# Side-chain swaps in a minibinder against a Ferrimonas AcrR-family regulator

The starting design is a 94-residue minibinder that lays its first and third helices against a mostly helical surface of an AcrR-family DNA-binding transcriptional regulator from Ferrimonas. All structures and outcomes here come from computation, not measurement.

Target sequence, possibly one domain of the protein: MRASIIREAKLEISKCGPGSISVLALSKKLGISKNFLYSEFKNREGIVGSVLIELFSGLYNTGVSVNNCEHFNAKEKIVAYYSLCVIKPLINRGDIGVHFLLHNMPFWVGLDEDKKEEMKVAFKLHFDFIERVMVRHGIEHSPDFLELAKVKLNALERGLLLTMANILNPCRKHQAKDIINIISHEVKGLFVTHSEQIDQDKVSVWVEAFINSLPEWAD

Starting binder: SKAFNRFIKIYLAQLVKNNEKIKASLVKRLEKKPDPDEEKIEKAREAFEEFLERFEKLLGQYDLDDMSDEEAEELATLANRLSMEFRAIIKKLR

This is the structural model for those sequences.
């Protein structure tokens, strides 16, 4: 029952944005009591927050899947992950607003404390992906380098997503390989002292295969 | 941490649910063909059941309510590998 509520909320968000979520409308559409919805999710923000947690769970799956790829060096893993963080949301542009909810103060204030803690963990796992790759590959770094690298990659990811999701952008037809190339350039600049090369064709093939393997509701 | 354990449980639950959806979707597509390949359909169902059996055995090696961050990441890594093995089989049956 919880899973069907989250699925329906995601469908509504993809058509009309996260602001379209109503406890009353979901209760009526699904034939589920409002009391059950309030007891399970507390409020509409709890329903929207559960959709966002599932999107973060999909990002975590992406990270684990990339980090498990034995054929990638550390740079290729970072490129593949951040490329997927841009490419995947652009496939389902209807839910783009959910990817920016953590900039919405009314949404954050409406979450209960348990949901806020879940959100902090979910975001930290995304924000810290590069650290997990560096640990896996035995790459040492200063804390200052790591913090700057996370900020730069996050800024590039968010900037690409915002720019390419802009309804008025005349150049919205960027291909997956263009995104991979842009992110590869940034990763090369971050690791200029490391000799490993980024095989963009290998990354592109893997990224396309990974996307094609996803079920409709997996993020 | 407690919040981290909860997130990993969400991830593990989603992993099973998504693989079940992948199996169900393939079975449905194969059944719609004019001459359904019953051997492929059976293999898809068997692949999911083997994934689930190995997944449950893996979970049995951990205390899901009290994992260190290292244990939780190890579990997630191993569960993901089982999932990717299943997904590779499904890809071949398409």
């Amino acid at each position: 029952m919880r899973a069907s509520i989250i699925r329906e909320a995601k469908l509504e968000i993809s058509k009309c944005g996260p602001g379209s979520i109503s406890v009353l409308a979901l209760s009526k559409k699904l034939g589920i009591s409002k009391n059950f919805l309030y007891s399970e999710f507390k409020n509409r923000e709890g329903i929207v927050g559960s959709v966002l947690i599932e999107l973060f769970s999909g990002l975590y799956n992406t990270g684990v899947s990339v980090n498990n790829c034995e054929h990638f060096n550390a740079k290729e893993k970072i490129v593949a992950y951040y490329s997927l963080c841009v490419i995947k949301p652009l496939i389902n542009r209807g839910d783009i607003g959910v990817h920016f909810l953590l900039h919405n103060m009314p949404f954050w204030v409406g979450l209960d404390e348990d949901k806020k803690e879940e959100m902090k963990v979910a975001f930290k796992l995304h924000f810290d992906f590069i650290e997990r790759v560096m640990v896996r590959h035995g790459i040492e770094h200063s804390p200052d380098f790591l913090e700057l690298a996370k900020v730069k990659l996050n800024a590039l990811e968010r900037g690409l997503l915002l720019t390419m999701a802009n309804i008025l952008n005349p150049c919205r037809k960027h291909q997956a390989k263009d995104i991979i190339n842009i992110i590869s350039h940034e990763v090369k600049g971050l690791f200029v002292t490391h000799s490993e090369q980024i095989d963009q064709d290998k990354v592109s093939v893997w990224v396309e295969a990974f996307i094609n393997s996803l079920p409709e509701w997996a993020d | 941490s407690k919040a981290f354990n909860r997130f990993i449980k969400i991830y593990l639950a989603q992993l099973v649910k998504n693989n079940e959806k992948i199996k169900a979707s393939l079975v449905k597509r194969l059944e719609k063909k004019p001459d359904p390949d019953e051997e492929k359909i059976e293999k898809a169902r068997e692949a999911f059941e083997e994934f689930l059996e190995r997944f449950e055995k893996l979970l049995g090696q951990y205390d899901l309510d009290d994992m260190s961050d290292e244990e939780a990441e190890e579990l997630a890594t191993l569960a993901n590998r089982l999932s990717m093995e299943f997904r590779a089989i499904i890809k071949k049956l398409r």

On helix 1, binder F4, F7, I8, I10 and Y11 cover a largely hydrophobic patch that includes target I53, F56, Y60, V121 and L125. Farther along, binder N18 and I22 meet P215 in a target loop. Helix 3 supplies hydrogen bonds to target N61, S65, N68 and S213. Each candidate is made from, and compared with, the best design so far, called the parent.

## 1. N18Q

The swap N18Q leaves the ranking about the same. Glutamine lengthens this helix 1 side chain by one carbon and rests on target P215 as asparagine does, so the extra reach finds no new partner.

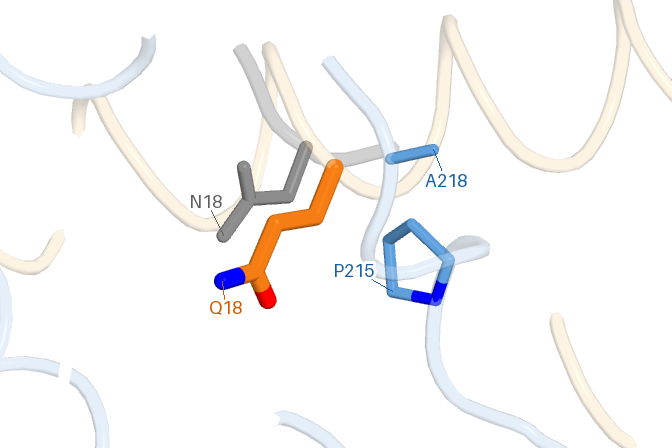
N18Q beside target P215 and A218, with the old side chain in gray, the new one in orange and target residues in blue. Each close-up shows one of several predicted models, with close polar atoms joined by dashes; the text counts only contacts that most of the models share.

## 2. I8L

With I8L, predicted affinity is essentially unchanged. Isoleucine on helix 1 leans against target Y60, whereas leucine makes no consistent contact with the target. That particular contact therefore seems dispensable.

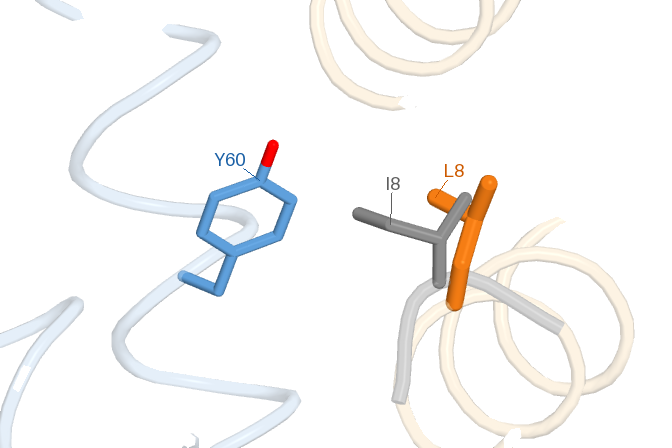
I8L shown with target Y60.

## 3. Y11N

The Y11N candidate ranks worse than the parent. Tyrosine on helix 1 lies against target Y60 and N61 and hydrogen-bonds to the latter. Asparagine still touches Y60, bonds to N61 and adds bonds to target S57, while binder Q14 gains bonds to the target backbone at E54 and G58. These polar gains apparently cannot replace the broad surface of an aromatic ring.

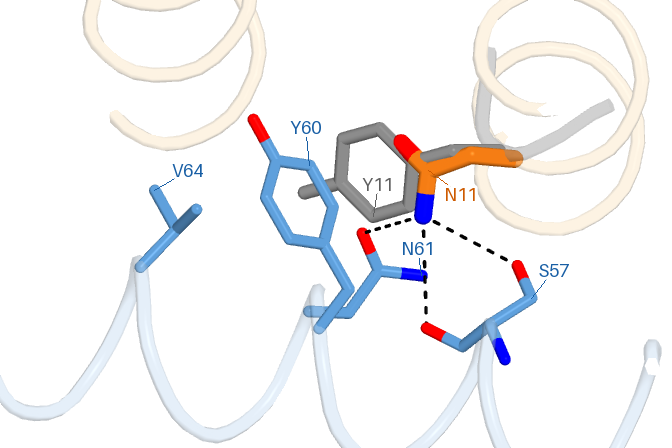
Y11N among target S57, Y60, N61 and V64.

## 4. N18P

N18P is expected to hurt. Proline keeps the contact with target P215, but binder I22 loses its own. Lacking a backbone amide hydrogen, proline probably distorts helix 1 and displaces the following turn.

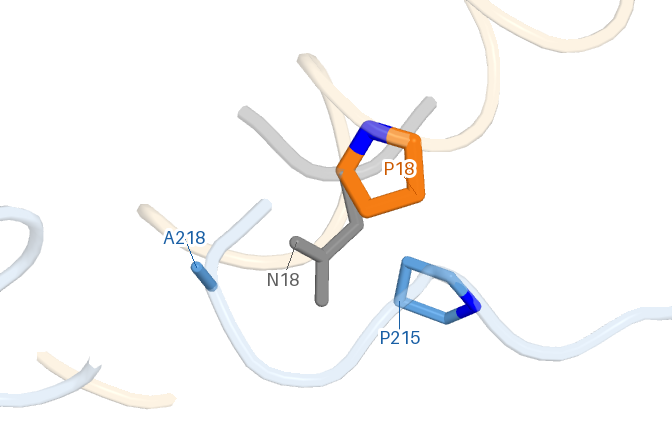
N18P with target P215 and A218.

## 5. I22L

I22L ranks level with the parent. Both isomers sit against target P215, suggesting that this part of helix 1 is indifferent to where the side chain branches.

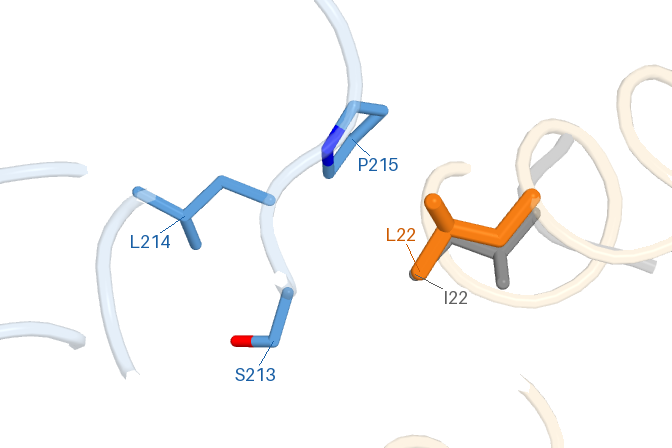
I22L alongside target S213, L214 and P215.

## 6. E73L

E73L makes no appreciable difference to predicted affinity. Glutamate on helix 3 only grazes target Y60 and R132. Leucine settles against Y60, and binder R81 gains a hydrogen bond to target N68. The contacts do not explain why these additions bring no benefit.

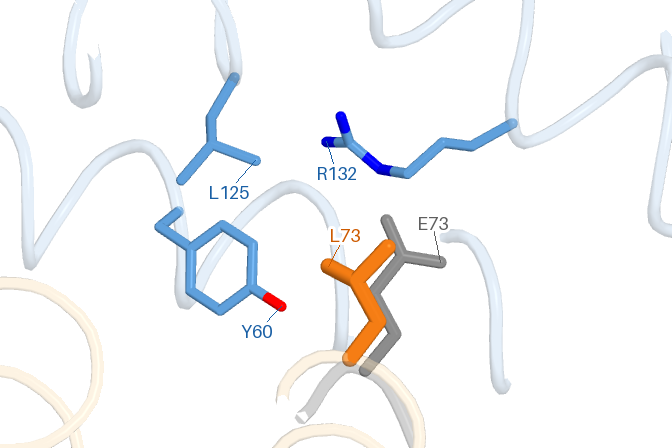
E73L with target Y60, L125 and R132.

## 7. K21E

Reversing a charge with K21E is expected neither to help nor to hurt. Lysine on helix 1 has no lasting target partner, and glutamate merely brushes target P215, consistent with a peripheral position. Binder R94 also gains a hydrogen bond to the backbone of target N212.

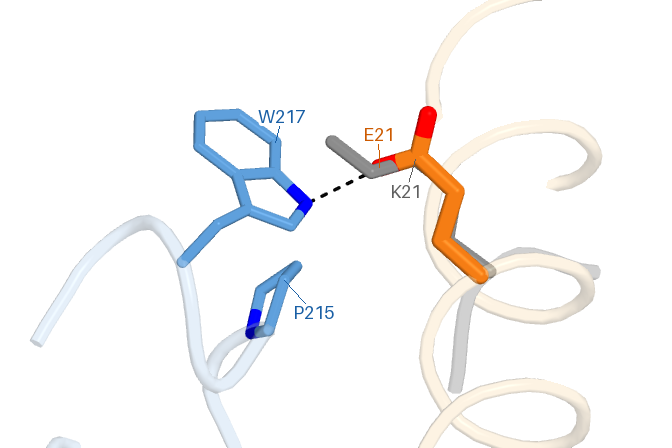
K21E shown with target P215 and W217.

## 8. M84A

The ranking holds steady with M84A. Methionine on helix 3 only skims target S65, so trimming it to alanine, which has no stable target contact, presumably sacrifices little. Elsewhere, binder K17 comes near the similarly charged target R7.

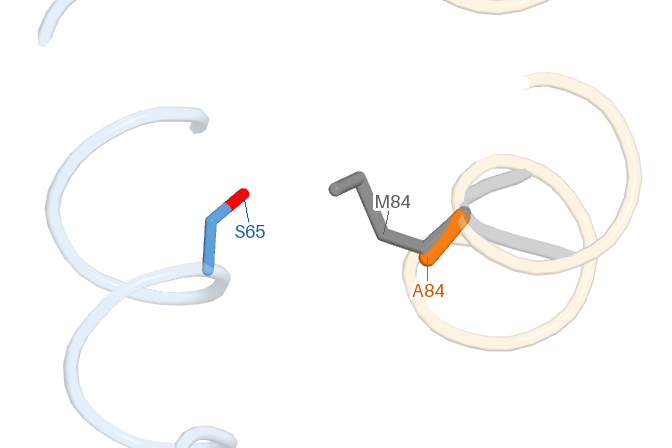
M84A and target S65.

## 9. I22K

Predicted affinity stays about the same with I22K. The hydrophobic contact with target P215 gives way to glancing contacts with target N212 and S213. Meanwhile, binder R6 rests against target E118 and binder R81 bonds to target N68. Either the isoleucine contributes little or these gains offset its loss.

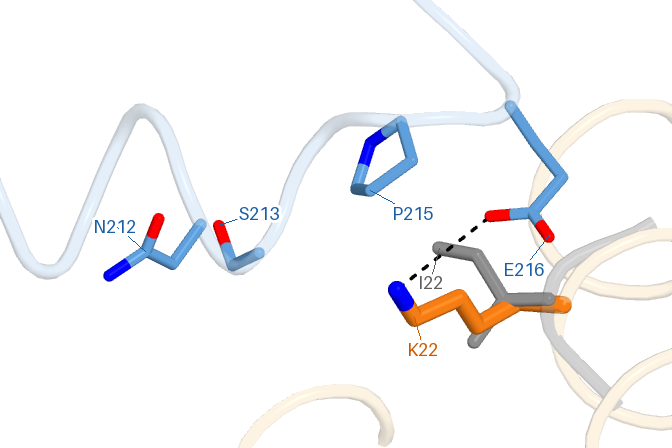
I22K with target N212, S213, P215 and E216.

## 10. A76G

A76G ranks on a par with the parent, which is still the starting design. Alanine on helix 3 places its methyl group against target Y60, while glycine scarcely reaches target Y60 and V64. The methyl appears to be a minor contributor.

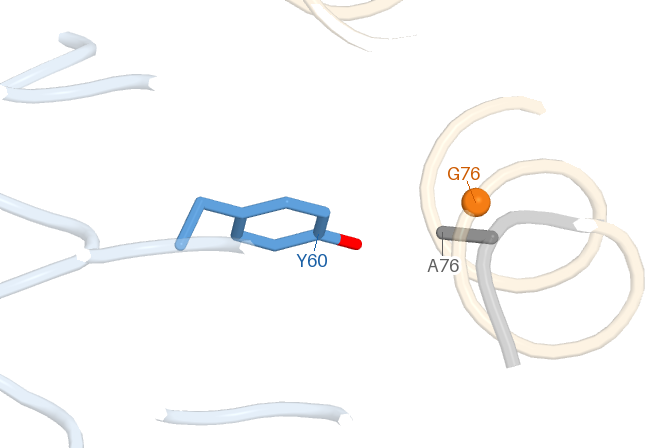
A76G beside target Y60 and V64.

## 11. T77S

The T77S candidate ranks better and becomes the parent. Threonine on helix 3 hydrogen-bonds to target N68 through its backbone. Serine keeps that bond and adds one from its side chain. Without the neighboring methyl group, the hydroxyl may turn more freely toward the target's amide.

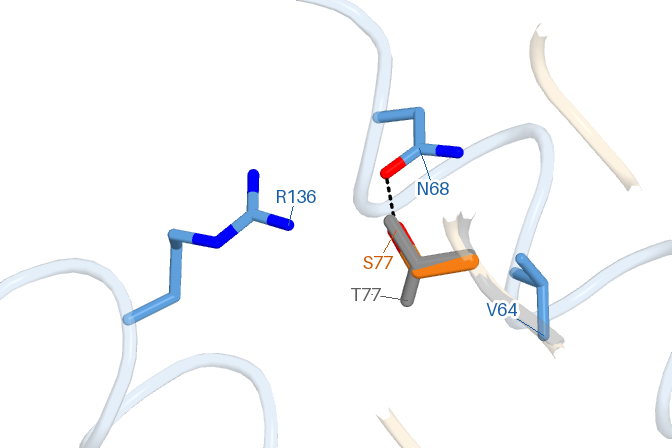
T77S with target V64, N68 and R136.

## 12. K21R

On the new parent, K21R leaves predicted affinity much as it is. Lysine here lightly touches target P215 and W217. Arginine instead approaches target R7, another positive charge, and binder F7 loses a contact with target V121. Neither change carries an evident cost.

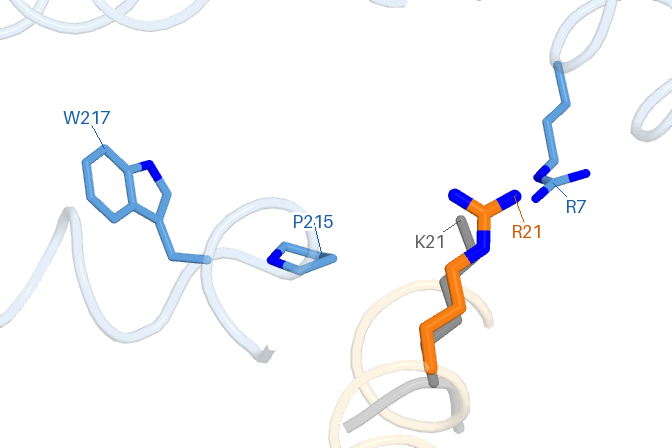
K21R shown with target R7, P215 and W217.

## 13. N18L

N18L produces no clear shift in rank. Leucine extends the contact with target P215 to target L214, while binder Q14 loses its hydrogen bond to target S57. The two changes may cancel, or both may be unimportant.

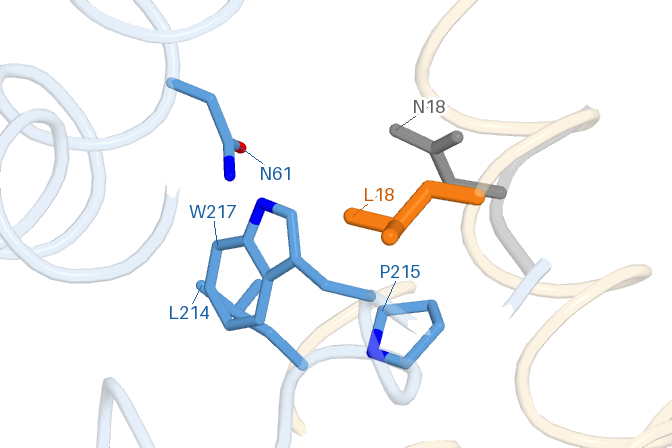
N18L among target N61, L214, P215 and W217.

## 14. N18D

Predicted affinity is higher with N18D, which is carried forward alongside T77S. Aspartate rests on target P215 as the similarly shaped asparagine does. Binder R94 gains a hydrogen bond to the backbone of target N212, and binder Q14 loses its bond to target S57. Each of those changes also appears in a candidate of unchanged rank, so the contacts do not settle the cause. The negative charge may suit the local surroundings, although aspartate forms no salt bridge with the target.

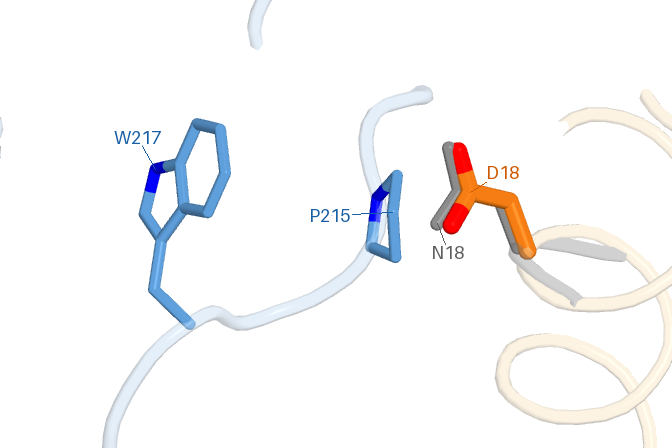
N18D beside target P215 and W217.

## 15. I8G

I8G ranks far worse and is not kept. Glycine gives up the contact with target Y60, and the bond from binder R94 to target N212 also disappears. Because leucine loses the Y60 contact without penalty on the earlier parent, that loss alone is an unlikely cause. More plausibly, flexible glycine removes hydrophobic bulk and weakens helix 1 between binder F7 and Y11.

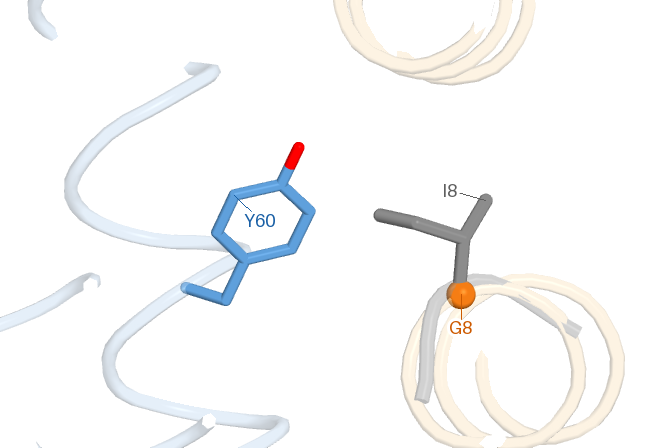
I8G and target Y60.

## The final design and what the target favors

The best design combines N18D and T77S. It ranks far better than the start, and its interface is predicted with confidence.

Final binder: SKAFNRFIKIYLAQLVKDNEKIKASLVKRLEKKPDPDEEKIEKAREAFEEFLERFEKLLGQYDLDDMSDEEAEELASLANRLSMEFRAIIKKLR

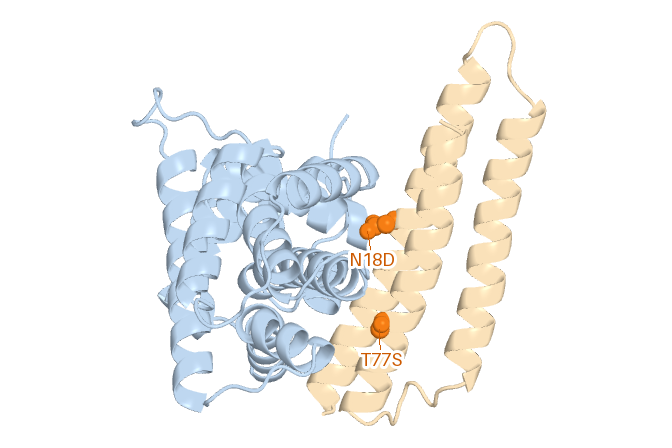
The whole final complex, with the target in pale blue, the binder in pale orange and the side chains changed by N18D and T77S as orange spheres.

The predictions favor an aromatic, hydrophobic face on helix 1. Binder F4 covers target V121 and L125, binder F7 sits among target F56, S57, Y60, A122 and L125, and binder I10 meets target I53. Binder R6 adds a salt bridge to target E118. These roles rest on modelled contacts alone, whereas a swap supports tyrosine over asparagine at binder position 11, against target Y60 and N61. Beside target P215, aspartate is the best residue tried at binder position 18.

On helix 3, the predictions favor serine at position 77, bonding to target N68. Binder N80 bonds to target N61, S65 and N68, binder R81 pairs with target E70, and binder R87 bonds to target S213, though none of these three is varied.

Binder positions 21, 22, 73, 76 and 84 tolerate the swaps tried, and extra hydrophobic contact at 18 or 73 brings no predicted gain. The predictions favor keeping a bulky aliphatic residue at binder position 8, and avoiding glycine there, proline at 18 and loss of the ring at 11.